The target is TsaE, a bacterial protein involved in making the threonylcarbamoyladenosine modification of tRNA. The site considered here combines an exposed loop with neighbouring strands and helices, and the binder is an antibody Fv. All structures and binding effects described below come from computation, and none should be taken as an experimental result.

Target sequence: MYSQNEATLVAIGEKLGRVLQPNQVLVLSGELGAGKTTFTKGLALGLDIKQMIKSPTYTIVREYEGRLPLYHLDVYRIGDDPDSIDLDDFLYGNGVTVIEWGDLLDSSLLDDYLFIRIEKEENGRRLTFQPHGPKSERLAEEVQYD

Starting Fv: VH: QVQLQESGPGLVKPSETLSLTCTVSGGSVSSSDAEWGWIRQPPGKGLEWIGSIINRRITFYNPSLKSRVTISVDTSKNQFSLKMNSMTAADTAVYYCARIDFDDDDDDDDDKPGMFQYWGQGTLVTVSS VL: QSALTQPPSVSGAPGQRVAISCTGSSAINFEEGLVHWYQQLPRTAPKLLIYGNDKRPSGVPDRFSGSQSGTSASLVITGLQPEDEADYFCQSFDIKESSWVFGTGTKVTVL

Structure prediction before any mutation:
């Protein structure tokens, strides 16, 4: 899937955010500046979140309230260190968990998740959706289309 | 205004555990936008970050010290604490607690490294027989 | 071993200009990261002097200024005063060690 600009990236995120269910997990991968936080701003619109979304790279986690709780995590500072954070506090929170740089985690810590890669291409972005589990397969179908 | 005060022993025997507490006033240790850290400074030397805690439960430690350090929060007393095992003479230093703030008045997507905005006065810990 | 290196000392007469460098290893990228500066007067805790490379907190005189480029940052004191005699530290984040890092420190002596 290709996004020409920021508004299109936000719109893709918003479409996904409108259909998110409790305890769904999104793993975002991409370079710094690829658009992970911009995509999450879109998700927040679909979740009816009124607060401004900020990158959690140094704060590690930010929590928001909309039609579901949003747990916005970035594991960049902690990498693959299992002692730095207990993910179960967020994965069991009956909200949506979005993990920036989540490809740094041991994938066995996650059961059903949608892996989303955002890559810079020419003047836009390419999004790749790789579902892991039945809930995530449904989400991927809802966003891949055109 | 946030204020921080270290408390704990000034003298620790070799191989024993240092235990320090930082009392926070004028703010909450439970703030989701702040990181609470410990820093040390050997006499006449530079500053070394020991470790931090965010959101009452997310901990980070200097890799060189990680095996010996535990940081925890007591929300009922508005305090956070440092425990450091197996103390040696090389651990003699002034120990500071601090609040690390993040510049969140920027609306851009780029995260900014945190700044050590509020410091305690420091407490000298000497490791000696 | 710090990833941020500073000269051990600099000196100047009252009214002069001094500059303090802060040089990062390859793990420190000031283009996307920020450097902060601290002043430490004798027997006191460090105090935030410059944040976000070049911003002054309220109460810090405008004779203190900061700048950065690539892996290098600089603190400049113009119109040097006797009360500026202190230790000065830069600070940033080491991505590879996942660590807050302070520079090695610079003693400013007012002659």
């Amino acid at each position: 899937m290709y996004s020409q600009n920021e508004a299109t990236l936000v719109a893709i995120g918003e479409k996904l955010g409108r259909v998110l269910q409790p305890n769904q997990v999104l793993v975002l991968s991409g370079e710094l500046g690829a658009g992970k936080t911009t995509f999450t701003k879109g998700l927040a619109l679909g979740l009816d979140i009124k607060q401004m979304i900020k990158s959690p790279t140094y704060t590690i986690v930010r929590e928001y309230e909309g039609r579901l709780p949003l747990y916005h995590l970035d594991v960049y500072r902690i990498g693959d260190d299992p002692d730095s954070i207990d993910l179960d506090d967020f994965l069991y929170g009956n909200g949506v968990t979005v993990i920036e740089w989540g490809d740094l985690l041991d994938s066995s810590l996650l059961d059903d998740y949608l892996f989303i890669r955002i890559e810079k291409e020419e003047n836009g972005r390419r999004l790749t959706f790789q579902p892991h589990g039945p809930k995530s397969e449904r989400l991927a179908e809802e966003v891949q289309y055109d | 205004q946030v204020q921080l005060q270290e408390s704990g022993p000034g003298l620790v025997k070799p191989s024993e555990t240092l235990s320090l507490t930082c009392t926070v006033s004028g703010g909450s240790v439970s703030s989701s936008d702040a990181e609470w850290g410990w820093i040390r400074q050997p006499p006449g030397k530079g500053l070394e970050w020991i470790g931090s805690i965010i959101n009452r439960r997310i901990t980070f430690y200097n890799p060189s010290l990680k095996s010996r350090v535990t940081i925890s929060v007591d929300t009922s007393k508005n305090q956070f604490s440092l425990k450091m095992n197996s103390m040696t003479a090389a651990d003699t230093a002034v120990y500071y607690c601090a609040r690390i703030d993040f510049d969140d008045d920027d609306d851009d997507d780029d995260d900014k490294p945190g700044m050590f905005q509020y410091w305690g006065q420091g407490t000298l810990v000497t490791v000696s027989s | 071993q710090s990833a941020l290196t500073q000269p051990p000392s600099v000196s100047g007469a009252p009214g002069q200009r001094v500059a303090i460098s802060c040089t990062g290893s390859s793990a420190i990228n000031f283009e996307e990261g920020l450097v902060h500066w601290y002043q430490q007067l004798p027997r006191t805790a460090p105090k935030l002097l410059i944040y976000g490379n070049d911003k002054r907190p309220s109460g810090v005189p405008d004779r203190f200024s900061g700048s950065q480029s690539g892996t290098s940052a600089s603190l400049v004191i113009t119109g040097l005063q006797p009360e500026d005699e202190a230790d000065y530290f830069c600070q940033s984040f080491d991505i590879k060690e996942s660590s807050w890092v302070f520079g090695t420190g610079t003693k400013v002596t007012v002659l």

The site's loop runs from Ile53 to Ile60 and leads into a strand at Val61 to Glu63. Nearby lie Lys41, Arg77, an acid-rich stretch from Asp83 to Asp89, and Phe90. Binder residues carry H: or L: for the heavy or light chain, and target residues have no prefix. Numbering is sequential along each chain and follows no antibody scheme. Each round mutates the incumbent, the best design so far. The first incumbent is the starting Fv, which has no reliably predicted position on the target.

Round 1 tries H:F60N/L:F93R, and predicted binding is weaker. Two aromatic side chains, in CDR-H2 and CDR-L3, give way to polar ones. The loss of hydrophobic surface may matter, but neither design docks reliably, so contacts cannot explain the result. The starting Fv stays.

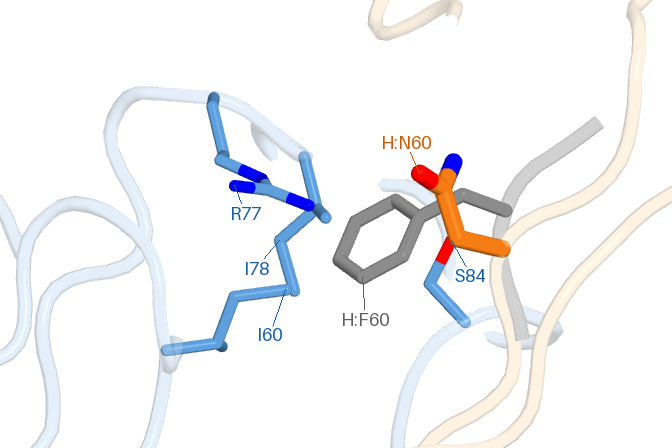
H:F60N near Ile60, Arg77, Ile78 and Ser84, with the old side chain gray, the new one orange and target residues blue, as in all the close-ups. Here and below, any dashes link polar atoms that lie close in one sampled model; the text goes by what most predictions agree on, which may be fewer bonds.

In round 2, L:I95P leaves predicted binding about the same. Proline restricts the CDR-L3 backbone, but the Fv's placement remains uncertain, and the mutation is dropped.

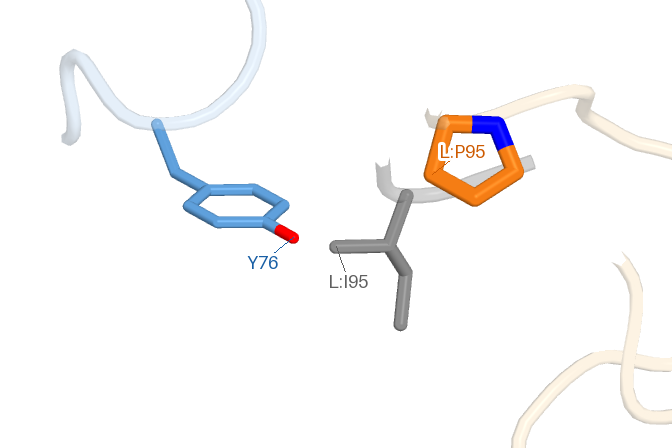
L:I95P shown with Tyr76.

Round 3 combines H:E35P/L:I95F, with no clear change in the modelled interface. H:Pro35 in CDR-H1 finds no consistent partner, and the ring of L:Phe95 only grazes Tyr58 and Arg77. Neither is kept.

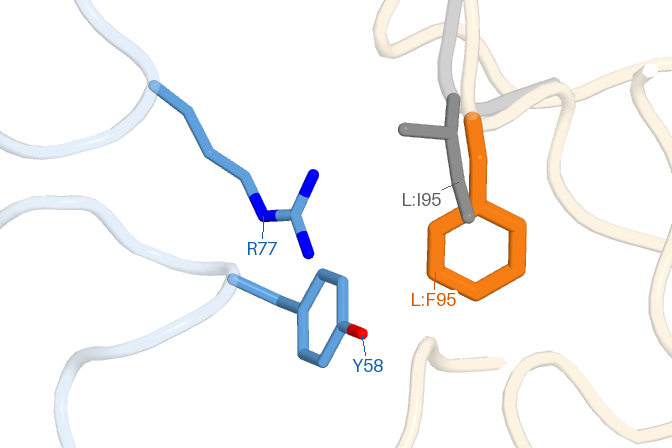
L:I95F with Tyr58 and Arg77, the old binder superimposed on the new pose.

With H:T59L/H:D105Q in round 4, predicted binding again holds level. H:Leu59 in CDR-H2 forms a hydrogen bond with Ser84, but it runs between the two backbones and makes no direct use of the leucine side chain. H:Gln105 in CDR-H3 has no lasting contact. The incumbent stands.

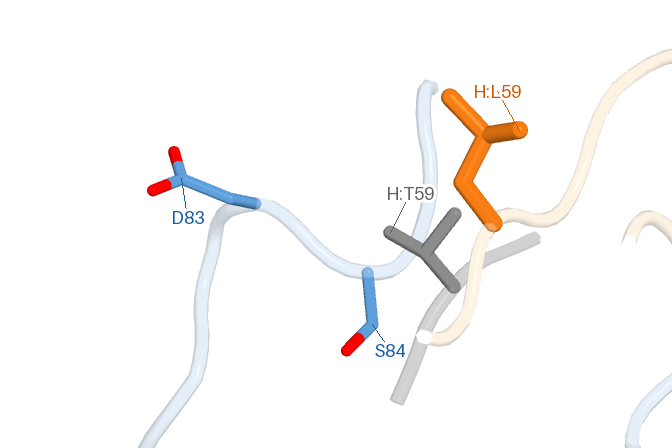
H:T59L beside Asp83 and Ser84.

Round 5 brings H:D107Q/L:S98G, and the modelled interface is essentially unchanged. H:Gln107 removes a charge from the long aspartate run of CDR-H3 without engaging the target. L:Gly98 in CDR-L3 brushes Arg77 but has no side chain to offer it. The pair is set aside.

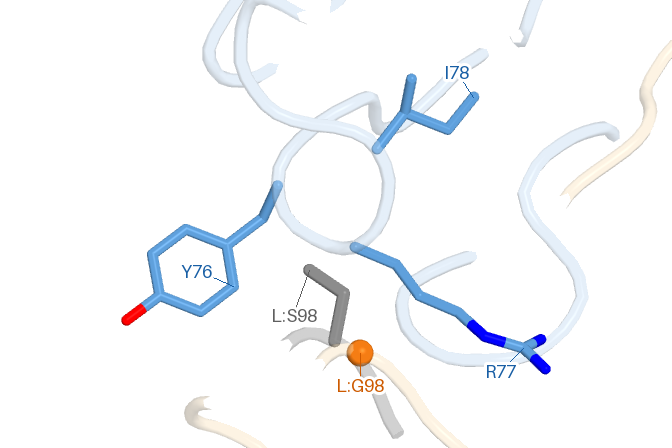
L:S98G near Tyr76, Arg77 and Ile78.

In round 6, H:D104K/L:I95N makes little difference to predicted binding. The charge reversal in CDR-H3 gives H:Lys104 no regular partner, and L:Asn95 makes only glancing contact with Tyr76. Neither carries forward.

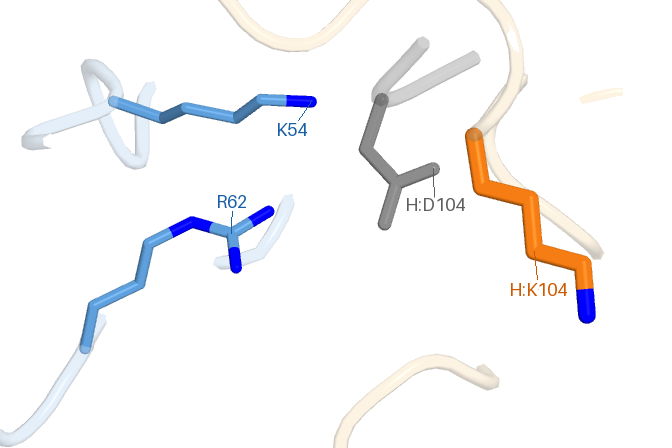
H:D104K shown with Lys54 and Arg62.

Round 7 tests H:F60Y/L:S98A, which is predicted to bind about as well as the incumbent. These conservative changes add one hydroxyl and remove another. The Fv still has no dependable placement, and both are discarded.

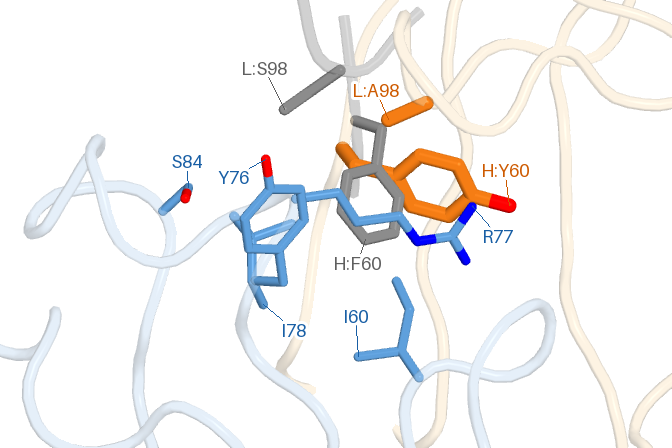
H:F60Y and L:S98A with Ile60, Tyr76, Arg77, Ile78 and Ser84.

For H:D109Y/H:D111V in round 8, the prediction is again level. Two CDR-H3 acids become larger or more hydrophobic residues: H:Val111 rests against Leu32, while H:Tyr109 skims Gly33 and Arg125. This packing brings no evident benefit, so the starting Fv remains the incumbent.

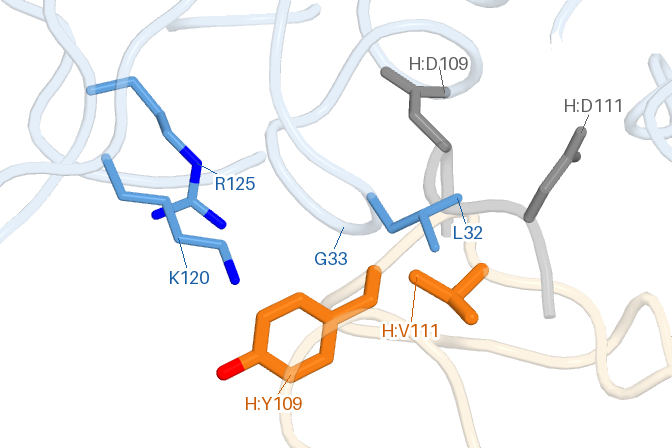
H:D111V and H:D109Y with Leu32, Gly33, Lys120 and Arg125, the old binder superimposed on the new pose.

Round 9 makes the single mutation H:D110S, and the modelled interface improves. Where the aspartate had no reliable placement, H:Ser110 sits lightly against Ser55 and Thr57 in the target loop. So slight a contact hardly explains the gain. One plausible reading is that a small, neutral hydroxyl fits beside these polar residues more easily than a carboxylate, which is costly to strip of water, and so lets CDR-H3 settle. This variant becomes the incumbent.

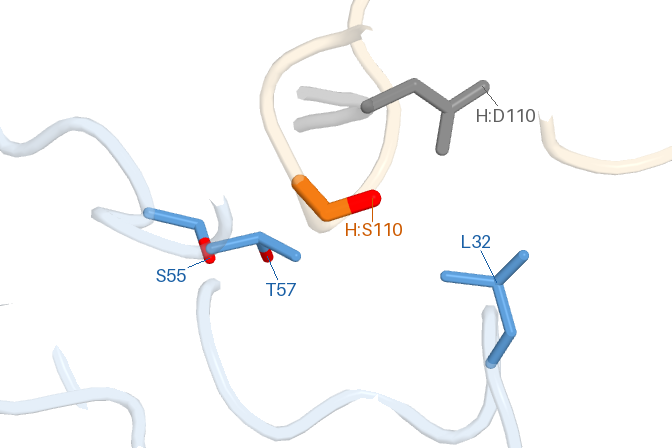
H:D110S with Leu32, Ser55 and Thr57.

Round 10 adds H:S32R/L:I95D, which is predicted to strengthen binding. In CDR-H1, H:Ser32 had no consistent contact, whereas the longer, positively charged H:Arg32 lies against Glu63 and forms a salt bridge with it. In CDR-L3, L:Ile95 had packed against Tyr76, and L:Asp95 now just reaches Tyr58. The new charge pair is an attractive explanation, but the mutations arrive together and their effects cannot be separated. Both are carried forward.

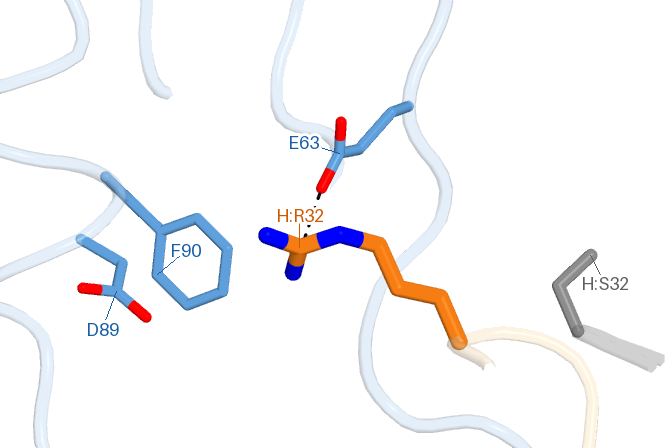
H:S32R with Glu63, Asp89 and Phe90.

In round 11, L:G33V/L:S98N gives stronger predicted binding. L:Val33 in CDR-L1 makes light contact with Tyr58, which the glycine did not steadily reach. L:Ser98 only grazed Arg77, but L:Asn98 hydrogen-bonds to both its backbone and its side chain. An amide suits that role because it can donate and accept hydrogen bonds.

The rest of the interface adjusts too. L:Asp95 gains a hydrogen bond to Tyr58, and H:Arg32 trades its packing on Glu63 for packing on Phe90. H:Arg57 loses a salt bridge with Asp89, and H:Phe60 loses contact with Ile60. The gain belongs to the pair and the accompanying rearrangement, and both mutations join the incumbent.

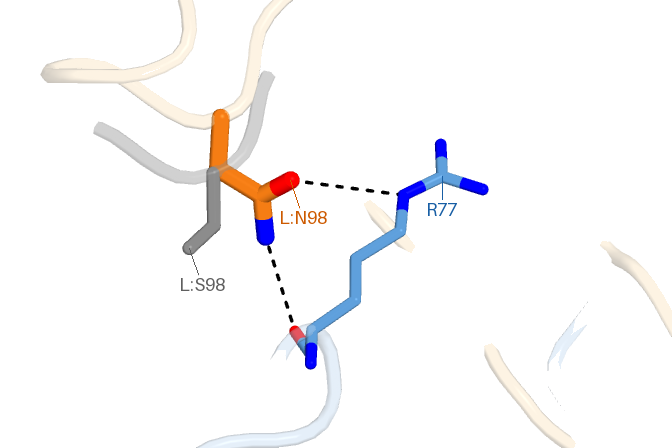
L:S98N beside Arg77.

Round 12 tries H:F60S/H:F102I, and the modelled interface deteriorates sharply. H:Phe60 had packed against Arg77, which the small serine scarcely reaches. In CDR-H3, H:Phe102 had covered both Tyr58 and Thr59, and isoleucine retains only Thr59. Elsewhere, H:Ile54 and H:Asn55 lose their hold on Thr59, and H:Arg32 leaves Phe90. Renewed contacts of H:Arg32 with Glu63 and H:Arg57 with Asp89 do not compensate. Flat rings pack well against tyrosine and arginine, so losing two probably costs a good deal, though this round cannot apportion the damage. The incumbent is retained.

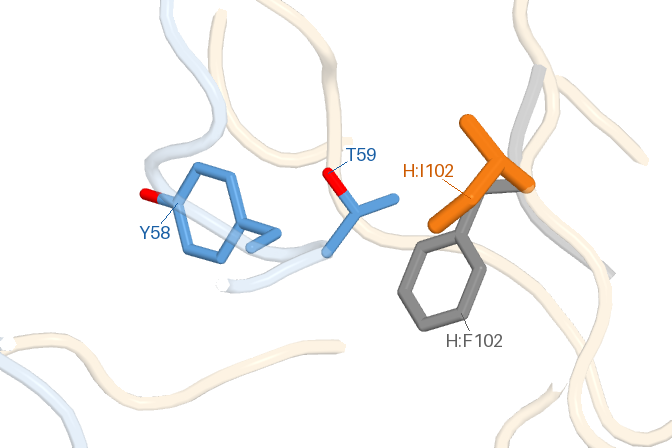
H:F102I with Tyr58 and Thr59.

With H:N55L/H:R57K in round 13, predicted binding stays about where it was. In CDR-H2, H:Asn55 had hydrogen-bonded to the backbone of Thr59, while leucine packs against Ile60 and Val61 instead. H:Arg57 had lain against Asp86, and lysine only brushes Ser84 and Asp86. New hydrophobic contact may offset the lost interactions, but with no net gain the pair is dropped.

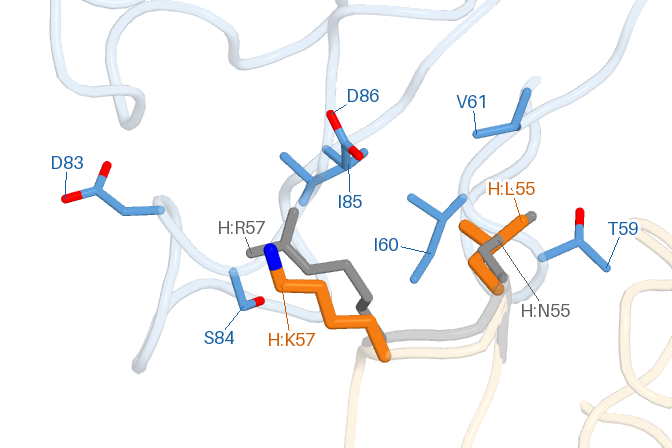
H:N55L and H:R57K with Thr59, Ile60, Val61 and the stretch from Asp83 to Asp86.

Round 14 tests H:F102H alone, and predicted binding is much weaker. Like isoleucine, histidine keeps the contact with Thr59 and loses Tyr58. H:Arg32 again leaves Phe90, and H:Asn55 again loses its bond to Thr59. A backbone hydrogen bond to Lys54 passes from H:Asp106 to H:Asp105, while H:Ile58 gains packing on Val61 and H:Phe60 on Ile60.

Here the loss can be assigned to a single mutation. Histidine is aromatic but smaller and more polar, and isoleucine is hydrophobic but has no ring. Together they suggest that this position needs a broad, nonpolar face to span Tyr58 and Thr59. H:Phe102 stays.

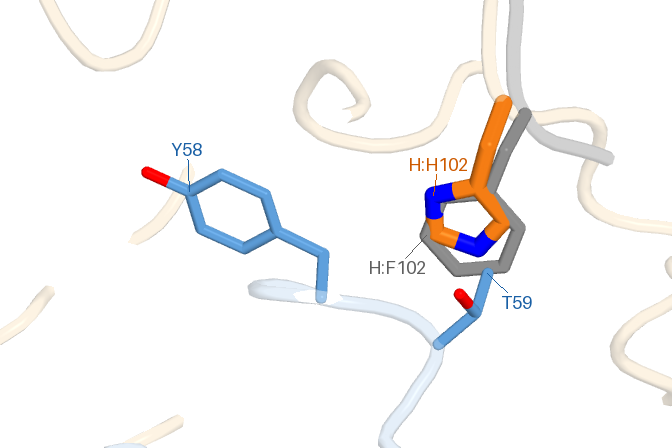
H:F102H with Tyr58 and Thr59.

In round 15, H:I58V/H:D106F has no clear effect on predicted binding. The shorter H:Val58 in CDR-H2 keeps Ile85 and exchanges Ile60 for Ser84. H:Phe106 gives up the aspartate's salt bridge with Lys54 but preserves the hydrogen bond made through its backbone. H:Asp104 adds another backbone bond to Lys54, and H:Arg32 gains a salt bridge with Asp89. The charge pair at Lys54 therefore seems replaceable, at least alongside these gains. The incumbent is unchanged.

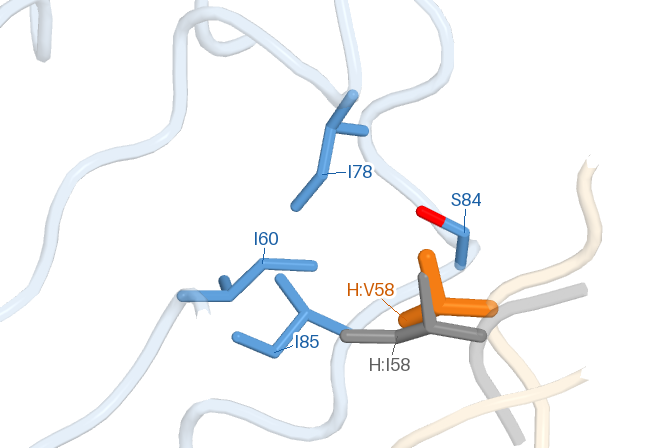
H:I58V among Ile60, Ile78, Ser84 and Ile85.

Round 16 introduces H:D109L/L:N98Q, and the modelled interface neither improves nor deteriorates appreciably. H:Leu109 replaces a salt bridge to Lys41 with packing against that lysine, and the backbone-to-backbone bond with Ser55 survives. L:Gln98, one carbon longer than asparagine, lies against Arg77 without the two hydrogen bonds. H:Phe60 also regains Ile60. Packing appears able to stand in for these polar contacts, but it offers no advantage, and neither mutation is kept.

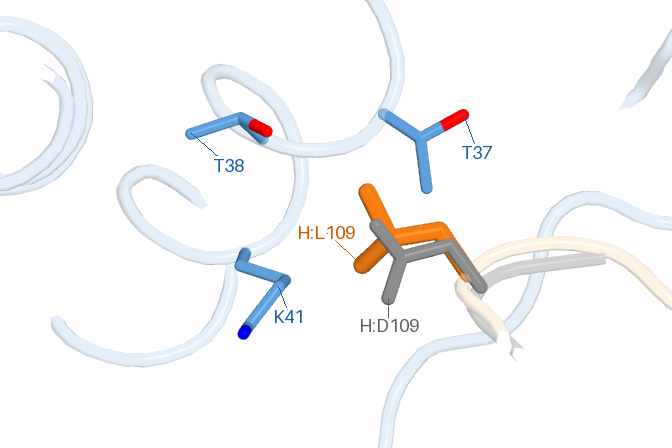
H:D109L near Thr37, Thr38 and Lys41.

Round 17 tries H:E35D/H:K112I, which is predicted to weaken binding greatly. In the incumbent, H:Glu35 forms a salt bridge with Arg77, and H:Lys112 in CDR-H3 lightly touches Tyr58. The variant no longer docks reliably, so it has no new contacts to interpret. Aspartate keeps the charge but may be too short to reach Arg77, or isoleucine may disturb the shape of the acid-rich CDR-H3. Either or both could be responsible, and the pair is rejected. H:E35P passed without penalty in round 3, but that incumbent had no settled interface to lose.

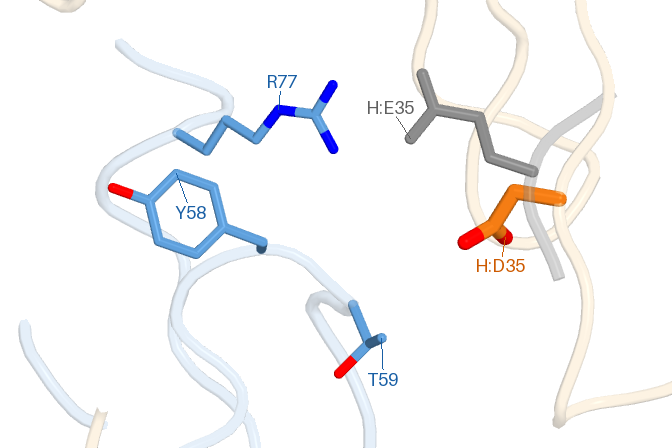
H:E35D with Tyr58, Thr59 and Arg77, the variant superimposed on the earlier design's pose.

The best design overall is the incumbent from round 11, carrying H:S32R/H:D110S/L:G33V/L:I95D/L:S98N. Its predicted binding is far stronger than that of the starting Fv, although the modelled interface is only moderately certain.

Final Fv: VH: QVQLQESGPGLVKPSETLSLTCTVSGGSVSSRDAEWGWIRQPPGKGLEWIGSIINRRITFYNPSLKSRVTISVDTSKNQFSLKMNSMTAADTAVYYCARIDFDDDDDDDSDKPGMFQYWGQGTLVTVSS VL: QSALTQPPSVSGAPGQRVAISCTGSSAINFEEVLVHWYQQLPRTAPKLLIYGNDKRPSGVPDRFSGSQSGTSASLVITGLQPEDEADYFCQSFDDKENSWVFGTGTKVTVL

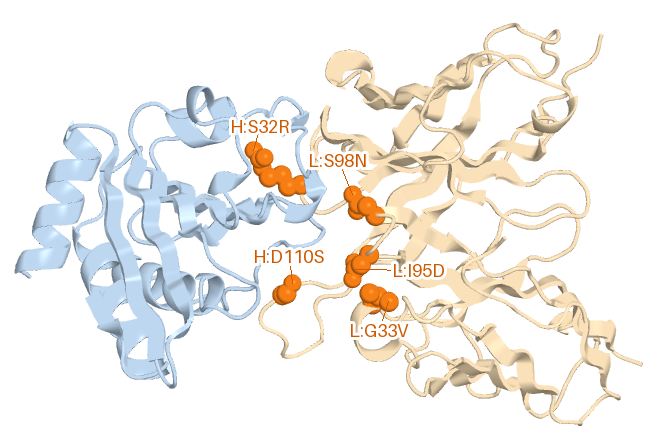
The whole final complex, with the target pale blue, the binder pale orange and side chains that differ from the start as orange spheres.

The predictions favor a binder that holds both the Lys54 to Thr59 loop and Arg77. On the loop, the best-supported requirement is a large, nonpolar ring at H:102 across Tyr58 and Thr59. A small, neutral residue is preferred to aspartate at H:110, where serine hydrogen-bonds to Thr57 in the final model. Next to it, H:Asp111 bonds to the backbone at Ser55 and from Thr57 to Thr59. H:Pro113 and L:Phe93 pack against Tyr58, and L:Asp95 hydrogen-bonds to it.

Around Arg77, the favored arrangement is a long acid at H:35, aromatic rings at H:60 and L:93, and an amide at L:98, though these were only tested in paired mutations. Along the neighbouring surface, H:Arg32 packs on Val61 and Phe90, H:Ile58 covers Ile60 and Ile85, and H:Arg56 pairs with Asp89.

The models tolerate hydrophobic replacements at H:55, H:106 and H:109, with backbone hydrogen bonds persisting at the last two, but show no benefit from them. They argue against replacing H:Phe102 with a smaller or more polar residue, and for caution in removing the rings at H:60 and L:93 or altering H:Glu35 and H:Lys112 together.